# Antibody Fv design against an actinomycete winged helix-turn-helix protein

The target is a winged helix-turn-helix domain-containing protein from Actinomycetes, and the sequence used may be just one domain of it. The binder is an antibody Fv.

Target: MRTKAPALFPVFRSGAVARILALLCLHPTEQYSLADISRLTDVPSGTVHREVSRLVGADILDETYVGRTRLVRMNRDHPAADPLTRLVEVVLGPATIIGEEFSQISGAVKVLIFGSWAARHHGEAGHQPHDVDVLVVGDVRRTEMYKAADRSQDRLGIDVNPTMRSLAEWEDGSDRLVSEIKARPWLDVTPALEET

Starting Fv: VH: QVQLQQSGPELVRPGVSVKISCKGSGYTFTDFNMHWVKQSHAKSLEWIGVFYPEEGETNYNQKFKGRATMTVDKSSSTAYMELARLTSEDSAIYYCARNSPFFLFIFSMAYWGQGTSVTVSS VL: DIVLTQSPASLAVSLGQRATISCRASESDSRLLKLKLNWFQQKPGQPPKLLISAATNRESGVPARFIGSGSGTDFSLNIHPVEEDDTAMYFCQQGFSDSKTFGGGTKLEIK

Numbering is sequential along each chain. Binder residues are marked VH or VL, and unmarked ones belong to the target.

At the starting site, CDR-H3 lies against helical residues including Arg19, Leu23, Leu40, Ala95 and His121. CDR-H1 and CDR-H2 meet the loop carrying Asp42 and Pro44, while VL reaches Arg39 and the C-terminal stretch around Trp186.

All structures and effects on binding described here are computed, not measured. Each design is built on and compared with the parent sequence, the best one up to that point.

## VH Tyr52 to Phe, VH Phe103 to Leu, VL Ser60 to Leu

VH Tyr52 rests on Asp42 and Pro44, and VH Phe103 on Ala95, His121, Leu187 and Val189. VL Ser60 touches His122 and Pro185 and hydrogen-bonds to the Arg184 backbone. Bearing these substitutions, the binder has about the same predicted strength, and the parent stays.

VH Phe52 keeps Pro44, VH Leu103 only grazes its surroundings, and VL Leu60 lies along Arg184 to Trp186. Small gains and losses may cancel.

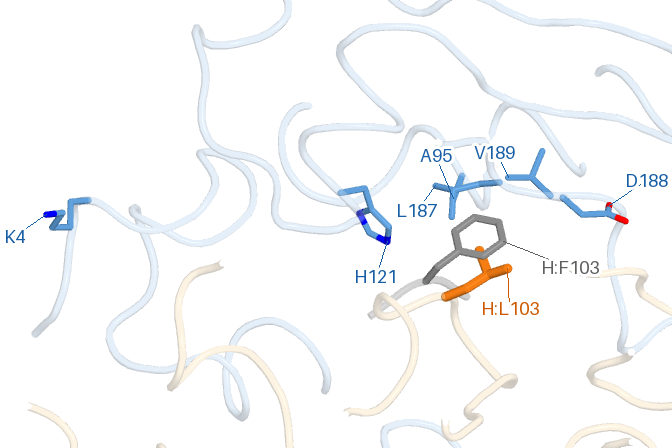
VH Phe103 to Leu near Ala95, His121, Leu187 and Val189, with the old side chain gray, the new one orange and target residues blue. Throughout, dashed lines are the polar contacts of just the one model drawn; only those that persist from model to model count as bonds in the text.

## VH Phe32 to Trp, VH Asn33 to His, VH Phe102 to Val

VH Phe32 has no stable contact, VH Asn33 hydrogen-bonds to Asp42, and VH Phe102 leans on Arg19. When these substitutions are modeled, the complex is destabilized, so they are dropped.

No reliable binding geometry emerges. Disturbing the Asp42 bond or shrinking the surface offered to Arg19 could be responsible.

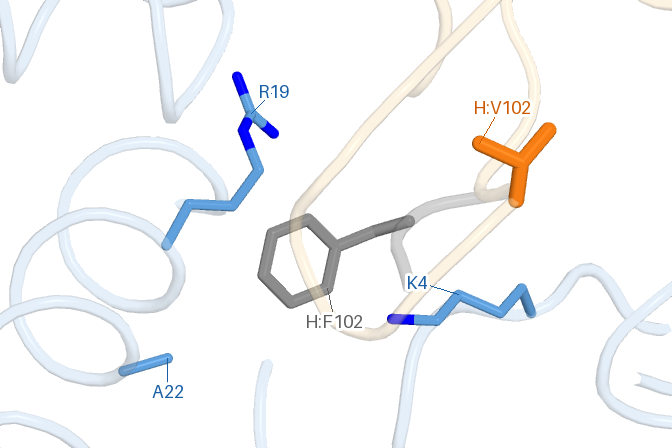
VH Phe102 to Val near Arg19 and Ala22, with the variant overlaid on the parent's pose.

## VH Phe107 to Tyr, VL Thr56 to Phe, VL Ser60 to Gly

VH Phe107 contacts Arg19, Thr41 and Asp42, VL Thr56 brushes Asp188, and VL Ser60 bonds to the Arg184 backbone. The binder bearing these changes is predicted to perform like the parent, which is retained.

VH Tyr107 keeps Arg19 and Asp42, while VL Phe56 and VL Gly60 only skim Leu193 and Trp186, respectively. The pose shifts, and a new salt bridge from VL Arg31 to Glu30 may offset the lost one from VH Glu57 to Arg50.

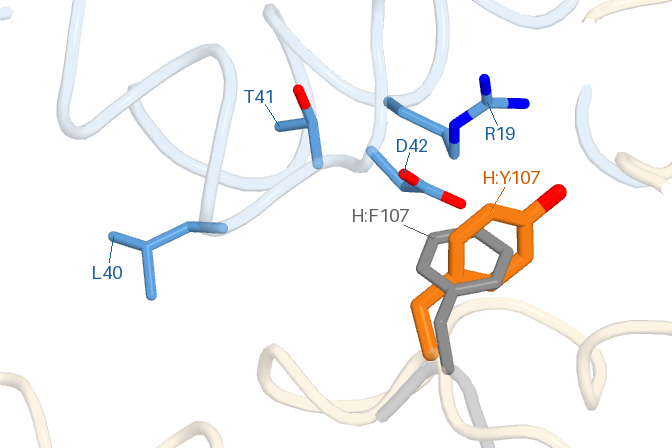
VH Phe107 to Tyr beside Arg19, Leu40, Thr41 and Asp42.

## VL Asn57 to Ala

VL Asn57, in CDR-L2, makes only glancing contact with Asp188. With alanine here, the binder is expected to hold the target about as tightly, and the parent is unchanged.

VL Ala57 has no lasting contact, and in a shifted pose VL Ser60 engages Trp186 in place of VL Arg58. The asparagine apparently contributes little.

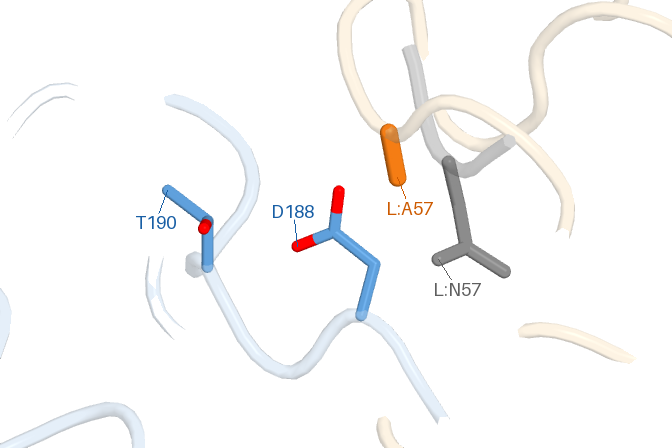
VL Asn57 to Ala near Asp188 and Thr190.

## VH Tyr52 to Phe

This design removes only the hydroxyl from the CDR-H2 ring lying against Asp42 and Pro44. Bearing the substitution, the binder shows essentially unchanged predicted strength, and the tyrosine stays.

The pose moves, but VH Phe52 keeps both neighbors, suggesting that the hydroxyl is dispensable.

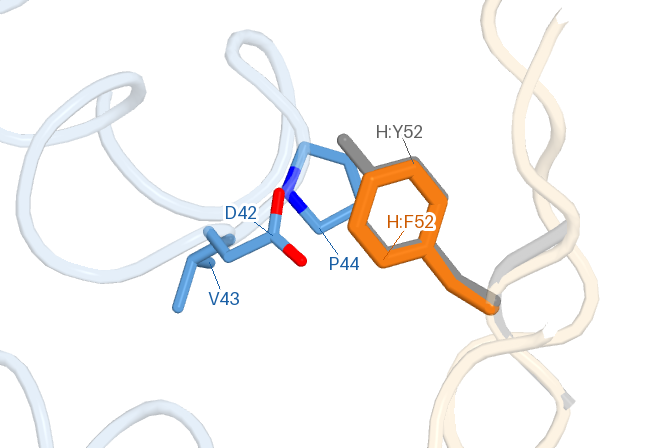
VH Tyr52 to Phe beside Asp42, Val43 and Pro44, with the parent overlaid on the new pose.

## VL Leu32 to Pro

VL Leu32, in CDR-L1, makes a hydrophobic contact with Leu40. When proline is modeled here, the complex is destabilized, and the leucine is kept.

The variant cannot be placed with confidence. Proline has less reach and restricts the backbone, so it may both lose Leu40 and distort the loop.

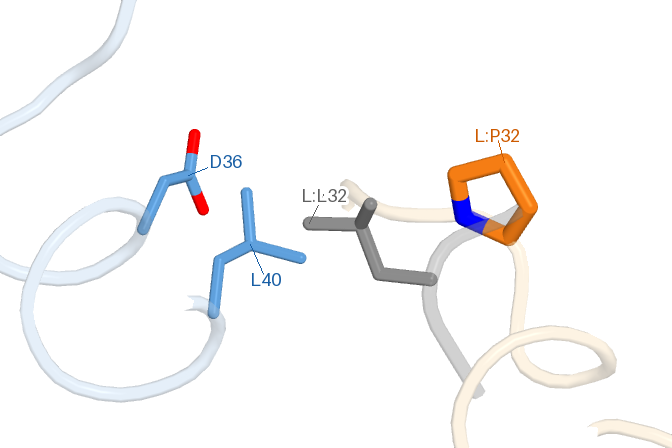
VL Leu32 to Pro near Asp36 and Leu40.

## VH Asp31 to Glu, VH Tyr52 to Val

VH Asp31 has no consistent partner, while VH Tyr52 covers Asp42 and Pro44. The binder bearing both substitutions is predicted to underperform the parent and is set aside.

Its pose is uncertain. Since phenylalanine is tolerated at VH 52, losing the ring is a plausible cause, though VH Glu31 could contribute.

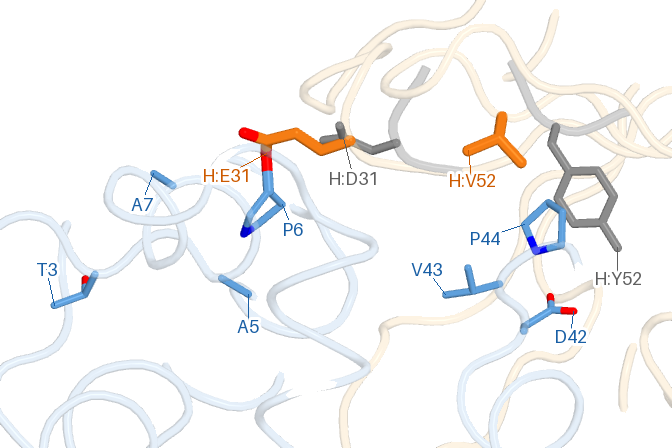
VH Tyr52 to Val and VH Asp31 to Glu, with Ala5 to Ala7 and Asp42 to Pro44.

## VH Phe32 to Leu, VH Phe102 to Leu, VH Leu104 to Phe

VH Phe32 lacks a regular contact, VH Phe102 meets Arg19, and VH Leu104 meets Thr96. With these substitutions, predicted binding is much like the parent's, and none is adopted.

VH Leu32 remains unengaged, VH Leu102 contacts His121, and VH Phe104 reaches Ala22 and Leu92. VH Asp31 also gains a salt bridge to Lys4. The surface facing CDR-H3 seems to accept more than one hydrophobic arrangement.

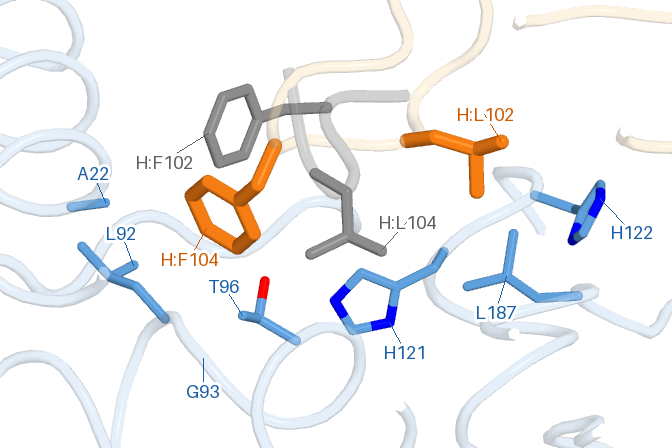
VH Leu104 to Phe and VH Phe102 to Leu among Ala22, Leu92, Thr96 and His121.

## VH Phe103 to Tyr

VH Phe103, in CDR-H3, sits among Ala95, His121, Leu187 and Val189. Bearing a tyrosine here, the binder is predicted to bind more strongly, and this design becomes the parent.

VH Tyr103 is in steady contact only with His121. Elsewhere, VH Tyr27 gains Gly123, VH Phe107 gains Leu40, and VH Tyr111 forms a hydrogen bond to His122. The hydroxyl has no identified partner, so the benefit may come from how the surrounding loops settle.

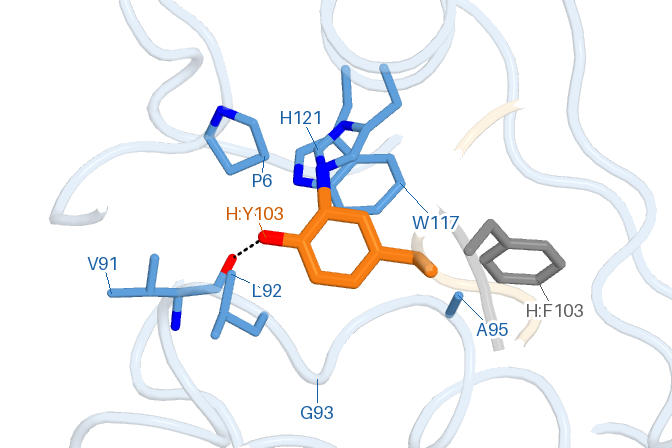
VH Phe103 to Tyr near Leu92, Ala95, Trp117 and His121.

## VH Phe32 to Tyr, VL Lys36 to Tyr

In this parent, VH Phe32 touches Gly123 and VL Lys36 hydrogen-bonds to the Arg39 backbone. When both tyrosines are modeled, the complex is about as stable as before, and the parent stands.

VL Tyr36 lies against Arg39 and bonds to the backbone of Arg39 and Leu40. VH Tyr32 disengages, and other VH contacts with His122 and Gly123 disappear, possibly canceling a gain on the VL side.

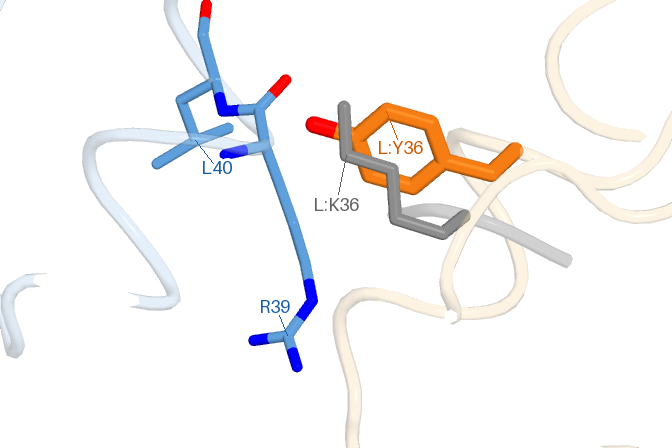
VL Lys36 to Tyr beside Arg39 and Leu40.

## VL Asn57 to Lys, VL Arg58 to Ser

VL Asn57 now has no stable contact. VL Arg58 forms a salt bridge with Glu171 but also sits near the like-charged Lys110. The binder bearing these substitutions is predicted to outperform the parent by a wide margin, and both are carried forward.

VL Lys57 forms a salt bridge with Asp188, bonds to the Thr190 backbone and touches Ala192. VL Ser58 just brushes Trp186 and Asp188. Moving the positive charge along by one residue probably pairs it better while relieving repulsion, although the two effects cannot be separated.

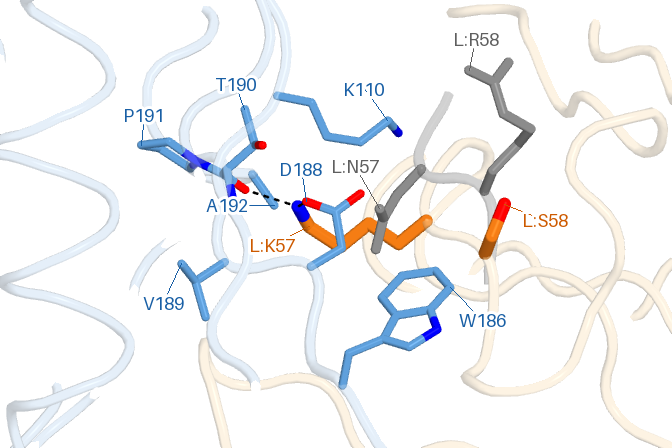
VL Asn57 to Lys and VL Arg58 to Ser, with Lys110, Trp186, Asp188 and Thr190.

## VH Gly26 to Pro, VL Lys36 to Tyr, VL Ser60 to Asn

VH Gly26 has no regular partner, VL Lys36 bonds to the Arg39 backbone, and VL Ser60 now touches Trp186 and bonds to its backbone. With these substitutions, the binder is predicted to hold the target more tightly, making this the new parent.

VL Tyr36 again lies on Arg39 and bonds to the Arg39 and Leu40 backbone. VL Asn60 preserves the Trp186 contacts, VH Pro26 grazes Met1, and VL Lys34 gains a bond to the Ala192 backbone. The added backbone bonds may help, but no single substitution can be credited.

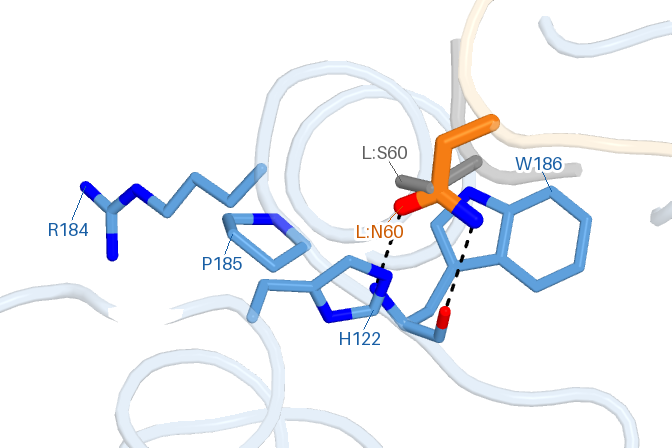
VL Ser60 to Asn near His122, Arg184, Pro185 and Trp186.

## VH Asn99 to Thr

VH Asn99, at the start of CDR-H3, hydrogen-bonds to Asp42. Bearing threonine instead, the binder has similar predicted strength, and the asparagine remains.

The shorter VH Thr99 hardly reaches Asp42, while VH Phe105 picks up Leu26 and VH Phe107 regains Arg19. The hydrogen bond is either minor or compensated by this packing.

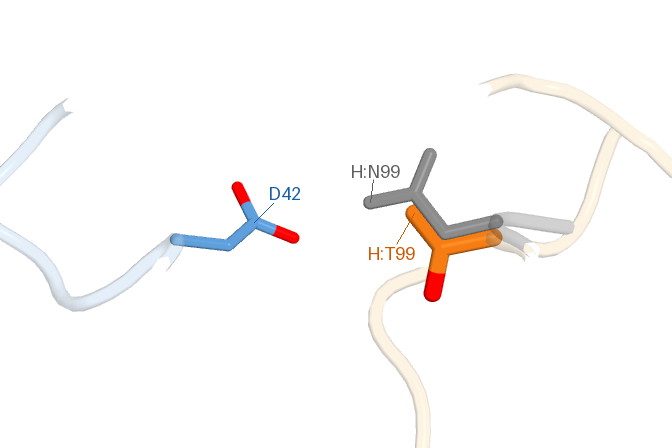
VH Asn99 to Thr beside Asp42.

## VL Leu32 to Ile, VL Lys57 to Arg

VL Leu32 rests against Asp36 and Leu40. VL Lys57 pairs with Asp188 and bonds to the Asp188 and Thr190 backbone. When these conservative substitutions are modeled, the complex is sharply destabilized, and neither is kept.

VL Arg57 reproduces the lysine's contacts, but VL Ile32 loses Leu40 and only skims Asp36. Backbone bonds from VL Lys34 to Ala192 and VL Tyr36 to Arg39 also vanish. The β-branched isoleucine may unsettle CDR-L1, though the arginine could share the blame.

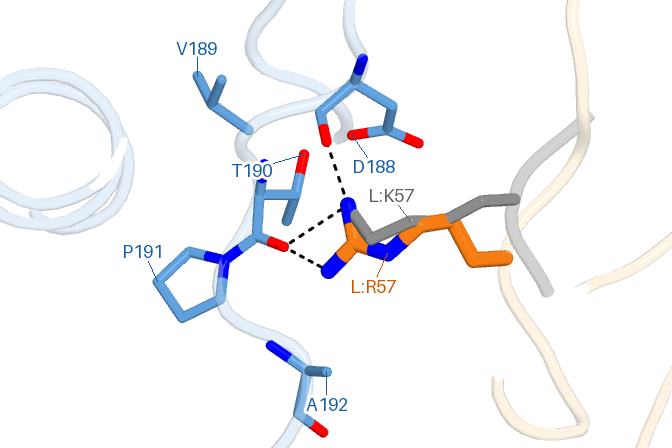
VL Lys57 to Arg along Asp188 to Ala192.

## VH Phe107 to Pro, VL Asn60 to Ser

VH Phe107 lies on Thr41 and Asp42, and VL Asn60 contacts Trp186 and its backbone. The binder bearing these substitutions is predicted to fall far short of the parent, which stays.

VL Ser60 still engages Trp186, whereas VH Pro107 retains only Asp42. Contacts with Ala16, Leu40 and Ala192 are lost elsewhere. Because earlier parents carry serine at VL 60, a proline reshaping CDR-H3 is the likelier cause.

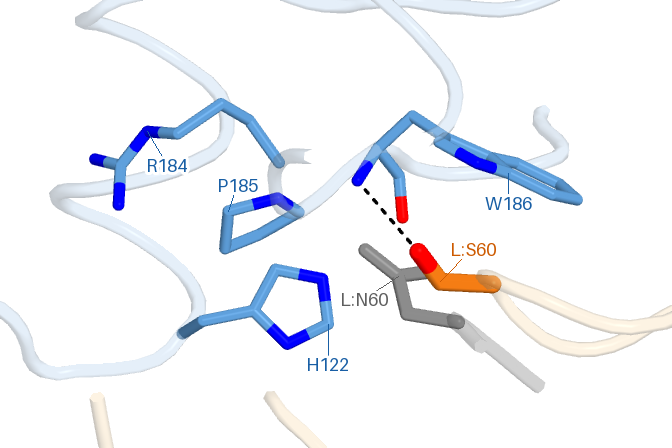
VL Asn60 to Ser near His122, Arg184, Pro185 and Trp186.

## VH Asn33 to Ala, VH Phe107 to Tyr, VL Glu59 to Leu

VH Asn33 hydrogen-bonds to both the side chain and backbone of Asp42, VH Phe107 contacts Thr41 and Asp42, and VL Glu59 grazes Trp186. With these changes, predicted binding is much looser, and the design is discarded.

VH Ala33 cannot replace those bonds, VH Tyr107 only brushes Asp188, and VL Leu59 remains marginal. The pose shifts, and VH Glu54 releases the Gly15 and Ala16 backbone. Tyrosine at VH 107 is tolerated in an earlier combination, which casts suspicion on the loss of VH Asn33.

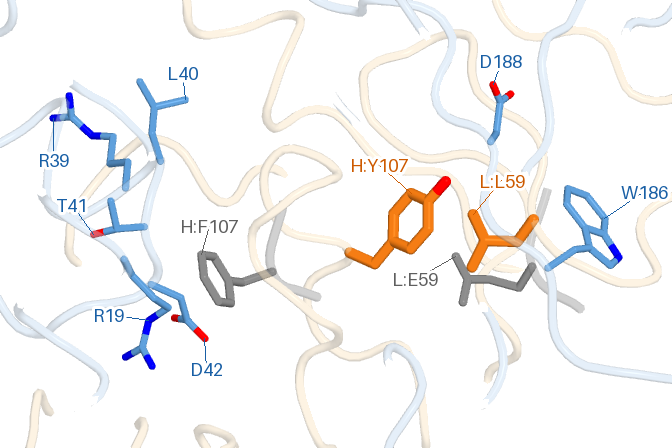
VH Phe107 to Tyr and VL Glu59 to Leu, with Thr41, Asp42, Trp186 and Asp188.

## VH Tyr27 to Ile, VH Asn99 to Arg, VL Lys57 to Arg

VH Tyr27 now has no steady partner, VH Asn99 bonds to Asp42, and VL Lys57 engages Asp188 and Thr190. Bearing these substitutions, the binder is predicted to bind far less strongly, and the parent is retained.

VH Ile27 stays unengaged, and VH Arg99 scarcely touches Asp42 despite its complementary charge. In a shifted pose, VL Arg57 bonds to the Thr190 and Pro191 backbone but loses the Asp188 salt bridge. Since threonine is tolerated at VH 99, arginine's bulk may matter more there than the lost hydrogen bond.

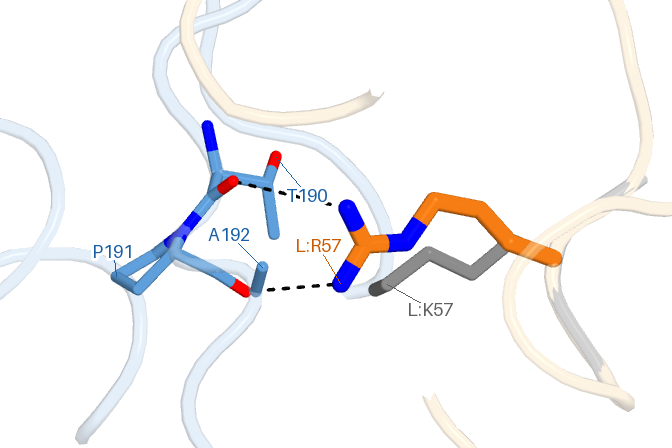
VL Lys57 to Arg near Thr190, Pro191 and Ala192, with the parent overlaid on the new pose.

## Final design

The best design carries VH Gly26 to Pro, VH Phe103 to Tyr, VL Lys36 to Tyr, VL Asn57 to Lys, VL Arg58 to Ser and VL Ser60 to Asn. It is predicted to bind far better than the starting Fv, with a confidently modeled interface.

Final Fv: VH: QVQLQQSGPELVRPGVSVKISCKGSPYTFTDFNMHWVKQSHAKSLEWIGVFYPEEGETNYNQKFKGRATMTVDKSSSTAYMELARLTSEDSAIYYCARNSPFYLFIFSMAYWGQGTSVTVSS VL: DIVLTQSPASLAVSLGQRATISCRASESDSRLLKLYLNWFQQKPGQPPKLLISAATKSENGVPARFIGSGSGTDFSLNIHPVEEDDTAMYFCQQGFSDSKTFGGGTKLEIK

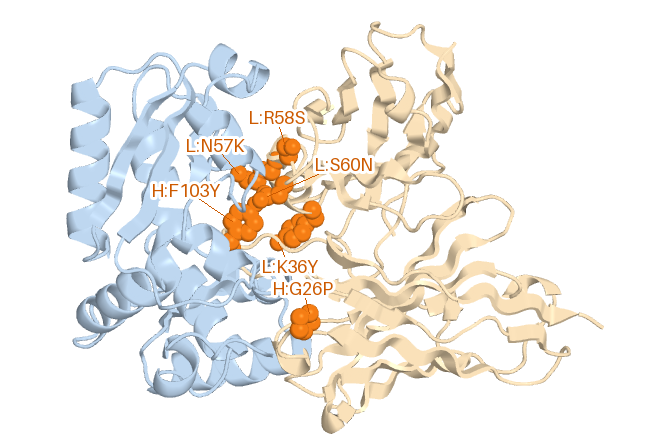
The final complex, with the target pale blue, the binder pale orange and side chains that differ from the start as orange spheres.

## What this target wants from a binder

The predictions favor a hydrophobic, aromatic CDR-H3, with VH Phe102 on Arg19, VH Leu104 on Ala95 and Thr96, VH Phe105 on Leu23 and Leu40, and VH Phe107 on Thr41. Tyrosine at VH 103, against His121, is the only gain traced to a single substitution.

Around Asp42 and Pro44, they favor hydrogen bonding from VH Asn33, a compact polar residue at VH 99 and an aromatic ring at VH 52. VH Glu54 bonds to the Gly15 and Ala16 backbone and VH Glu57 pairs with Arg50, though neither is varied here.

In VL, the largest predicted gain comes with lysine at 57, facing Asp188, together with serine at 58, which removes a positive charge near Lys110. The modeled interface also uses VL Leu32 against Leu40, VL Tyr36 along Arg39 and VL Asn60 at Trp186.

The predictions disfavor proline at VL 32. On the weaker evidence of combined substitutions, they also disfavor replacing VH Asn33, valine at VH 52 or VH 102, proline at VH 107, isoleucine at VL 32, and arginine at VH 99 or VL 57.